The target is the transcriptional regulator MraZ from Gammaproteobacteria.

Target sequence: MFRGVQHINLDAKGRLSVPARQRESLVEIGAGRVVVSIDTQTHCLVIYPLPEWERVERDIQGLPTLNPAVKRFQRLVLGYASDLELDGNGRVLLPAALREYARLEKRAVLVGQGNKLELWSDDLWAAECEEALTAGEAEMPAELMELKL

Starting binder: SKFLETLINVLRKLIQKVRESPKYRKYEKELEKLEKQVEQLLKEAEEAGDDEEAIERIRKRFRRLYRKYQDIALRAGVISENYLKFQEIIIATI

Modelled complex:
């Protein structure tokens, strides 16, 4: 399972160097093969090991298409999906369309999300942190406040 | 960096919310000291550019100043202990 938050840099060509811990998991789960697509509610990228993507892809393709919102979701997520592979140094070149969608420049943040990784621009991750830190205690969902941390 | 400037400005706003609370006068000197430290840190962040060593020092100091804010806010009744622990999860990612 992918956990944690790590600040990383992309190189001038748009290569993502996956940190060693996450790289080992990607190699173990999918032999270094990944699929990168988008999140439709935020401007971040989602990185799946190939086997996990194949499961997610089947679930997405099974959604009812009569709903225009579902069709738009399918079009965007399946359309942006790019099959990629880690190179011998644990790097992957992100296609320009994906970098543009996520507004990626030099500084990025890699976020573990269980079965997948998220990749955020530095600025957009700061905005996510800002929103979370400025939310008032009274505005928190009750189920979150009931967690024993 | 822009990331740190954003978060330092968030801290400034949060300290201001403590000043809007009924109990802020009890902590006036602590708040004044903290505000001066936060302003200095913001200036350092604006000047740091891409200096990775400076960015790391600023990030570390930001976490310390945020904890000072949380201590004051907790004692002033602005946040609960459980909410503070939730916030610490987010701060650890910075």
């Amino acid at each position: 399972m992918f956990r944690g938050v790590q600040h990383i840099n992309l190189d001038a060509k748009g290569r993502l160097s996956v940190p060693a811990r996450q790289r080992e998991s990607l190699v173990e789960i999918g032999a270094g093969r990944v699929v990168v697509s988008i999140d439709t509610q935020t401007h971040c990228l989602v990185i799946y090991p190939l086997p996990e993507w194949e499961r997610v892809e089947r679930d997405i393709q099974g959604l009812p298409t009569l709903n225009p919102a579902v069709k738009r979701f399918q079009r965007l997520v399946l359309g942006y999906a790019s099959d990629l592979e880690l190179d011998g140094n644990g790097r992957v070149l992100l296609p320009a369309a994906l970098r543009e969608y996520a507004r990626l420049e030099k500084r990025a943040v890699l976020v573990g999300q269980g079965n997948k990784l998220e990749l955020w621009s530095d600025d957009l991750w700061a905005a996510e942190c800002e929103e979370a830190l400025t939310a008032g205690e009274a505005e928190m969902p009750a189920e979150l406040m009931e967690l024993k941390l | 960096s822009k990331f740190l400037e954003t978060l330092i400005n968030v801290l400034r706003k949060l300290i201001q919310k403590v000043r809007e609370s009924p109990k802020y006068r009890k902590y006036e000197k602590e708040l004044e000291k903290l505000e001066k430290q936060v302003e200095q840190l913001l200036k350092e962040a604006e000047e740091a550019g891409d200096d990775e060593e400076a960015i790391e020092r600023i990030r570390k100091r930001f976490r310390r100043l945020y904890r000072k804010y949380q201590d004051i806010a907790l004692r002033a009744g602005v946040i609960s202990e459980n909410y503070l622990k939730f916030q610490e999860i987010i701060i650890a990612t910075i």

Nothing here was tested at the bench: the structures and the effects on binding alike are a model's predictions.

## Candidate 1: positions 7, 14, 83 and 93

This candidate carried glutamate in place of Leu7, glycine in place of Leu14, phenylalanine in place of Tyr83 and glutamine in place of Thr93. It ranked far worse than the starting design, which stayed the best design so far. Leu7, on the first helix, had lightly touched the target's Ala126, Cys129 and Glu130. On the last helix, Tyr83 hydrogen-bonded through its side chain to the backbone of the target's Ala135, and Thr93 packed against Val5. The model could not place the new side chains reliably. Glutamate 7 would bring a negative charge near the target's Glu130, which may have hurt, but the four mutations cannot be separated.

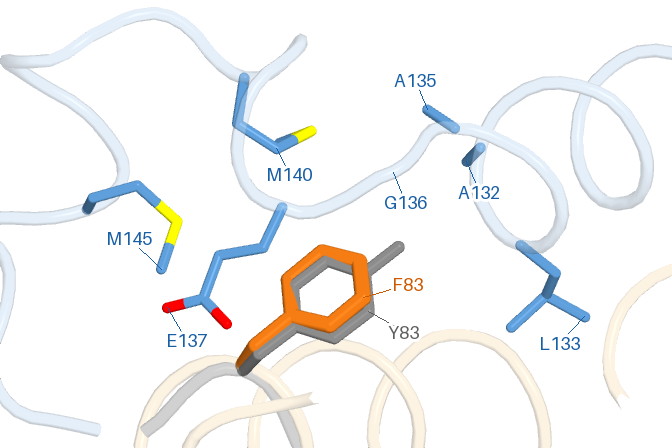
Phenylalanine in place of Tyr83, with the target's Ala132, Leu133, Ala135, Gly136, Glu137, Met140 and Met145; the old side chain is gray, the new one orange and the target's residues blue. Dashes in these pictures mark polar contacts in a single prediction; the discussion ignores those that don't recur across predictions.

## Candidate 2: positions 55 and 83

Next came tryptophan in place of Ile55 and isoleucine in place of Tyr83. The pair ranked worse, and neither mutation was kept. Ile55, on the third helix, had made only slight contact with the target's Arg107. Tyr83 had more to lose: its hydrogen bond to Ala135 and its packing against Gly136, Glu137, Met140 and Met145. Isoleucine has no polar group with which to replace that bond, but the new contacts were too uncertain to show whether this was the cause.

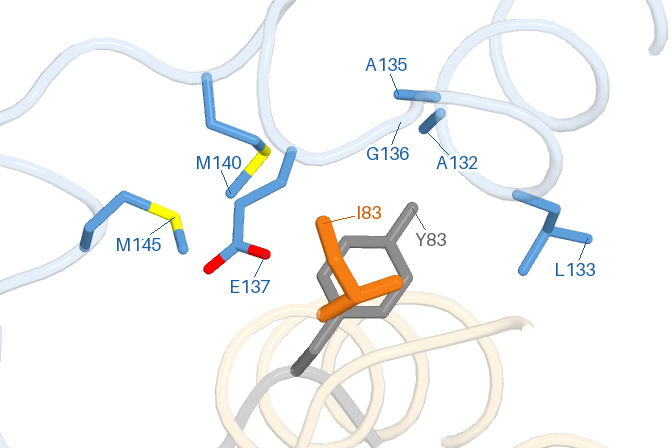
Isoleucine in place of Tyr83, with the target's Ala132, Leu133, Ala135, Gly136, Glu137, Met140 and Met145.

## Candidate 3: positions 7 and 87

Here methionine stood in place of Leu7 and arginine in place of Gln87. By the score this was superior to the starting design, and it became the best design so far. Methionine 7 packed firmly against the target's Ala126, Cys129 and Glu130, where leucine had only grazed them. On the last helix, Gln87 had brushed Leu133; arginine packed against it and its side chain hydrogen-bonded to that residue's backbone. Both longer side chains probably reached the target better, though their shares of the gain are unknown.

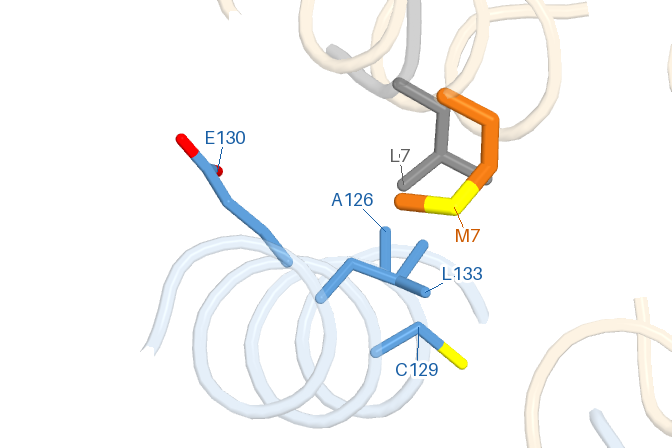
Methionine in place of Leu7, with the target's Ala126, Cys129, Glu130 and Leu133.

## Candidate 4: positions 86 and 94

Methionine was placed at two sites, in place of Phe86 and in place of Ile94. The result was inferior by the score, so both residues stayed as they were. Methionine 86 still packed against the target's Met140 and Leu144, as phenylalanine had. At the end of the chain, residue 94 kept its backbone hydrogen bond to His7 but lost its packing against Cys129. That lost contact may be part of the cost, although the exchange at position 86 could also have contributed.

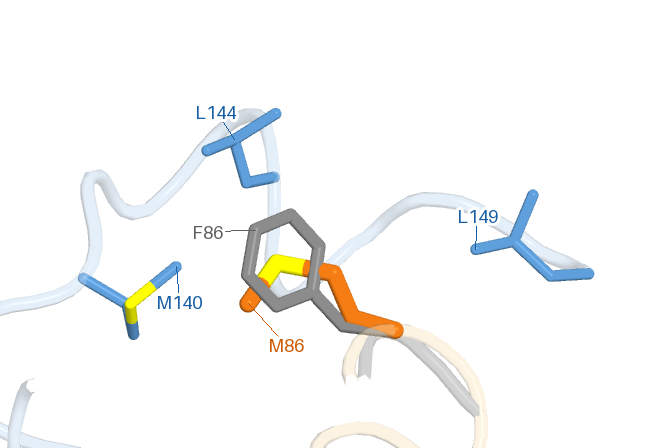
Methionine in place of Phe86, with the target's Met140, Leu144 and Leu149.

## Candidate 5: positions 3 and 14

Methionine in place of Phe3 and tyrosine in place of Leu14 made up this candidate, which ranked far worse and was dropped. Phe3, near the start of the first helix, packed against the target's His7, Asp122, Trp125 and Ala126, while Leu14 lightly touched Leu133 and Thr134. Neither replacement settled into a dependable position. Methionine is greasy but not aromatic, which may suit the surroundings of His7 and Trp125 less well; tyrosine 14 may equally be to blame.

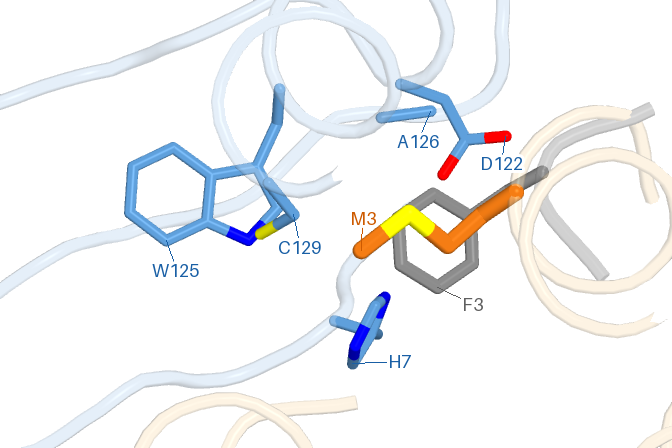
Methionine in place of Phe3, with the target's His7, Asp122, Trp125, Ala126 and Cys129.

## Candidate 6: positions 3 and 83

With leucine in place of Phe3 and phenylalanine in place of Tyr83, the design ranked worse, and the best design so far was unchanged. Leucine 3 kept its packing on the target's Trp125 and Ala126 and gained a backbone hydrogen bond to Asp122, but no longer packed against His7. Phenylalanine 83 still packed well, without tyrosine's hydrogen bond to Ala135. Small contacts appeared elsewhere, including Ser1 against Arg107. The losses may have outweighed these gains, but the pair does not show which mutation mattered.

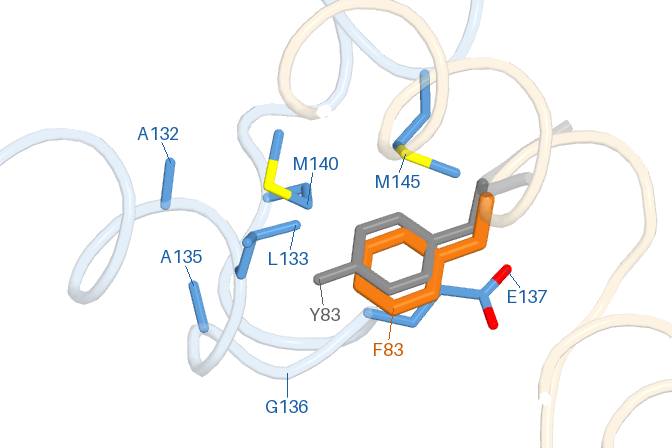
Phenylalanine in place of Tyr83, with the target's Ala132, Leu133, Ala135, Gly136, Glu137, Met140 and Met145.

## Candidate 7: positions 83 and 90

Leucine in place of Tyr83 was combined with valine in place of Ile90. This candidate ranked better and became the best design so far. Leucine 83 gave up tyrosine's hydrogen bond and only lightly touched the target's Ala135, Glu137, Met140 and Met145. Valine 90 held its packing on Ala132 and Leu133 and added Cys129, while the side chain of the binder's Arg87 gained a hydrogen bond to Ala135's backbone. Perhaps these gains made up for what Tyr83 had supplied; the pair leaves open which mutation helped.

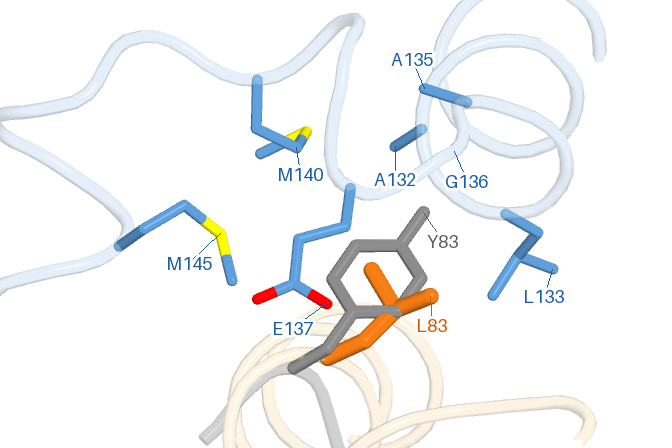
Leucine in place of Tyr83, with the target's Ala132, Leu133, Ala135, Gly136, Glu137, Met140 and Met145.

## Candidate 8: positions 3, 17, 82 and 86

Four mutations were made together: valine in place of Phe3, valine in place of Lys17, tyrosine in place of Asn82 and methionine in place of Phe86. The candidate ranked far worse and was not carried forward. Lys17 had no steady contact to lose, and Asn82 only grazed the target's Glu137 and Met145. Phe3 and Phe86 both packed against the target, the latter on Met140. Valine is much smaller than phenylalanine and may have left the area near Trp125 poorly covered, but the uncertain model cannot confirm it.

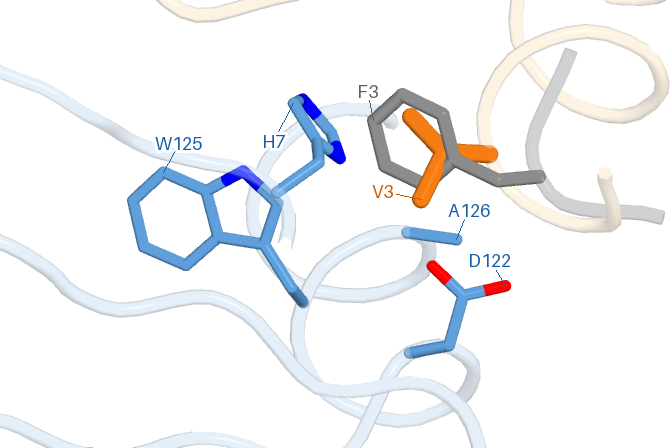
Valine in place of Phe3, with the target's His7, Asp122, Trp125 and Ala126.

## Candidate 9: positions 50, 55, 87 and 91

This candidate had leucine in place of Asp50, threonine in place of Ile55, serine in place of Arg87 and tyrosine in place of Ile91. It fell far below the best design so far, which was retained. Asp50, in a loop, had formed salt bridges with the target's Lys106 and Arg107. Arg87 had hydrogen-bonded to the backbones of Leu133 and Ala135, and Ile91 had packed on Leu133. Leucine cannot offer the negative charge that the two basic residues had met, a likely part of the loss, though not one isolated here.

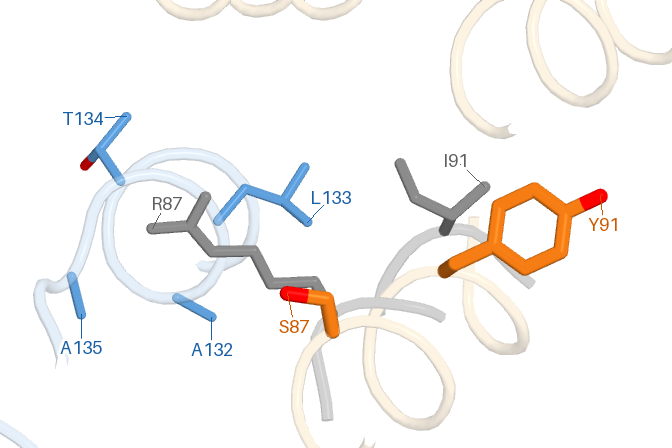
Serine in place of Arg87 and tyrosine in place of Ile91, with the target's Ala132, Leu133, Thr134 and Ala135.

## Candidate 10: positions 3 and 52

Leucine in place of Phe3 came with aspartate in place of Glu52. The two designs ranked about level, and the existing best was kept. Leucine 3 lost its contact with the target's His7 but held Asp122, Trp125 and Ala126. Aspartate 52, on the third helix, kept the salt bridge to Arg107 but not glutamate's hydrogen bond to Asn9, perhaps because its side chain is shorter. Thr93 gained contacts with His7 and Trp125, while Tyr66 stopped packing on Leu133. Gains and losses may simply have balanced.

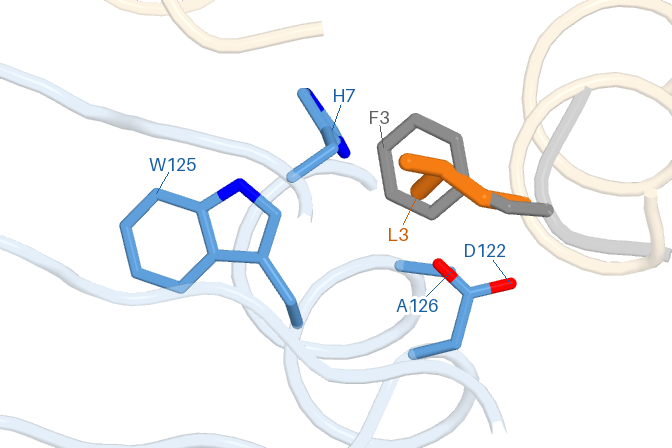
Leucine in place of Phe3, with the target's His7, Asp122, Trp125 and Ala126.

## Candidate 11: positions 66 and 94

Aspartate in place of Tyr66 and valine in place of Ile94 gave a candidate that ranked far worse, so neither went forward. Tyr66, on the third helix, had packed against the target's Leu133; aspartate had no steady contact. Valine 94 only lightly touched His7, without isoleucine's backbone hydrogen bond there or its packing on Cys129. Arg87 also lost its bond to Ala135. A small charged group is a poor match for greasy Leu133, which may explain some of the drop.

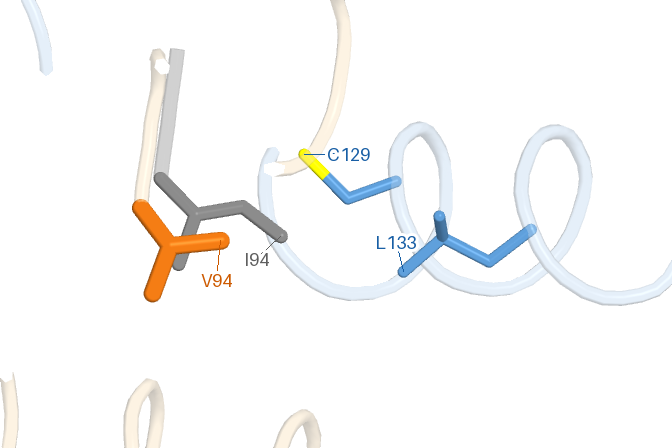
Valine in place of Ile94, with the target's Cys129 and Leu133.

## Candidate 12: positions 7, 85, 89 and 90

The mutations were isoleucine in place of Met7, glutamine in place of Lys85, tryptophan in place of Ile89 and methionine in place of Val90. Together they ranked far worse and were set aside. Met7 and Val90 had both packed against the target's Cys129, among other residues, while Lys85 and Ile89 had packed on Leu149. None of the replacements could be placed with assurance. Tryptophan is far bulkier than isoleucine and may have fitted badly, but any of the four could be responsible.

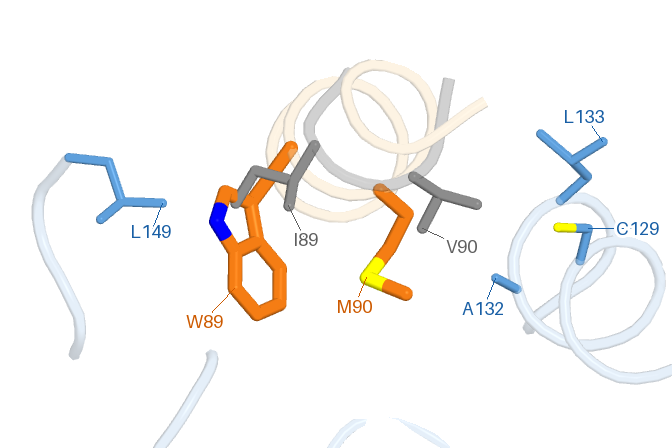
Methionine in place of Val90 and tryptophan in place of Ile89, with the target's Cys129, Ala132, Leu133 and Leu149.

## Candidate 13: position 14

A single mutation was tried, glycine in place of Leu14. It ranked better and was adopted into the best design so far. Leu14, on the first helix, had only brushed the target's Leu133, and glycine made no steady contact at all. The contacts therefore do not explain the improvement. It is also not what general chemistry would suggest, since glycine tends to loosen helices.

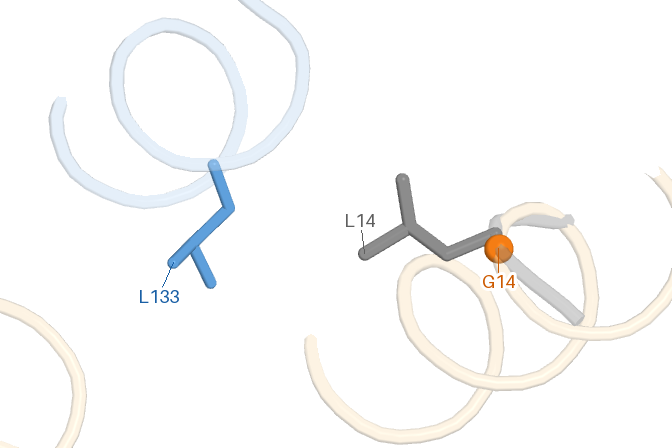
Glycine in place of Leu14, with the target's Leu133.

## Candidate 14: position 85

Again one residue changed: leucine in place of Lys85. This was inferior by the score, and lysine was retained. On the last helix, Lys85 had lightly touched the target's Leu149, a contact that leucine did not keep. Greasiness alone evidently did not secure this spot in the model, but so faint a contact explains little of the result.

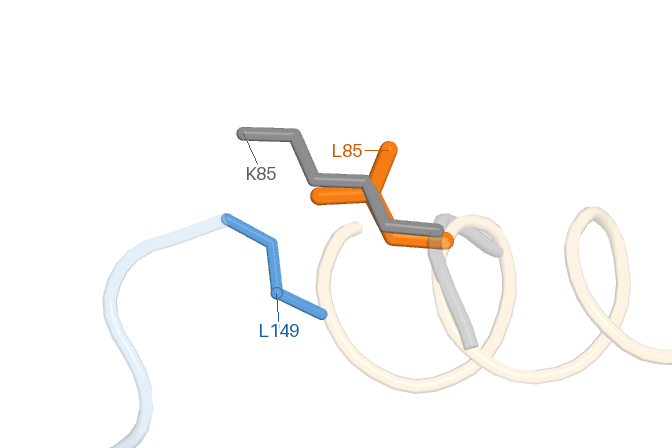
Leucine in place of Lys85, with the target's Leu149.

## Candidate 15: positions 3, 80, 86 and 94

Leucine in place of Phe3, aspartate in place of Ser80, tryptophan in place of Phe86 and glutamine in place of Ile94 were combined. The candidate ranked far worse, leaving the best design so far untouched. Ser80, in the loop before the last helix, had hydrogen-bonded to the target's Glu137. Aspartate there would set two negative charges near each other, a plausible source of trouble. The other three sites had also been in contact with the target, and the new arrangement was too uncertain to divide the blame.

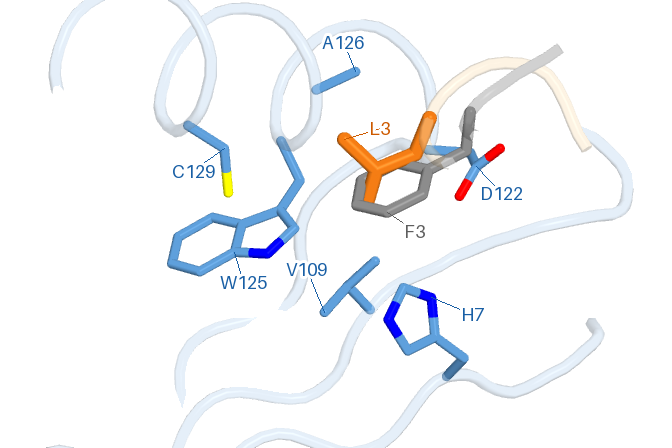
Leucine in place of Phe3, laid onto the earlier design's pose, with the target's His7, Val109, Asp122, Trp125, Ala126 and Cys129.

## Candidate 16: positions 2, 25, 26 and 82

This candidate combined asparagine in place of Lys2, lysine in place of Arg25, glutamate in place of Lys26 and lysine in place of Asn82. It ranked better and became the best design so far. Position 2 grazed the target's Asp123 before and after, and positions 25 and 26, on the second helix, touched nothing steadily. Lysine 82 kept its packing on Met145 and added a side-chain hydrogen bond to that residue's backbone, while Phe86 gained packing on Leu144. Those contacts may account for the gain, but the other three mutations cannot be ruled out.

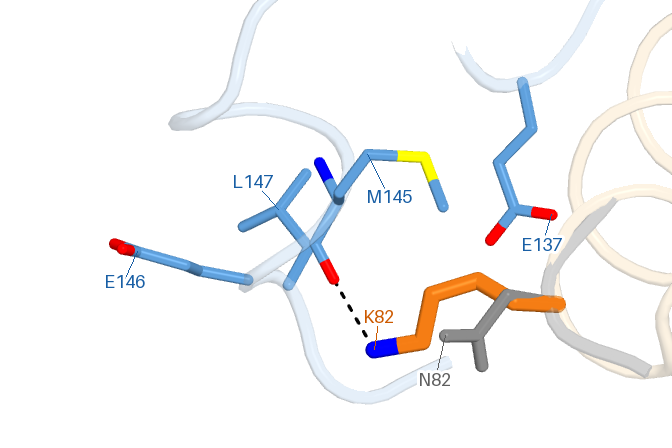
Lysine in place of Asn82, with the target's Glu137, Met145, Glu146 and Leu147.

## What this target wants from a binder

The design from candidate 16 was the best overall, and it ranked far better than the starting point.

Final binder: SNFLETMINVLRKGIQKVRESPKYKEYEKELEKLEKQVEQLLKEAEEAGDDEEAIERIRKRFRRLYRKYQDIALRAGVISEKLLKFREIVIATI

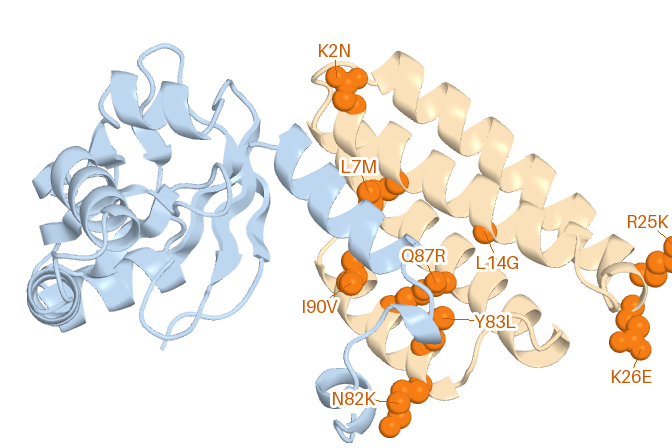
The whole final complex, with the target pale blue, the binder pale orange and the side chains that differ from the start shown as orange spheres.

The predictions favor a greasy face on the first and last helices, with polar contacts around it. At position 3, phenylalanine was never beaten: leucine came out level in one pairing and worse in others, while methionine and valine appeared only in candidates that ranked far worse. Methionine at 7 and valine at 90 suit the surface around the target's Cys129, and isoleucine at 89 and 91 and phenylalanine at 86 extend that face. Isoleucine at 94 is also worth keeping, as every replacement sat in a losing combination.

Among polar positions, the target's Lys106 and Arg107 call for acids at 50 and 52, where aspartate may serve in place of glutamate. Arginine at 87 and lysine at 82 can bond to the target's backbone, and serine at 80 meets Glu137. Position 83 tolerated leucine when valine 90 came with it, so tyrosine's hydrogen bond was not essential there.

The clearest single results are that glycine was preferred to leucine at 14 and lysine to leucine at 85, though the contacts explain neither well. With less certainty, since these mutations came in groups, the predictions advise against acids near Glu130 or Glu137, a charge in place of Tyr66 against Leu133, and the loss of the acid at 50.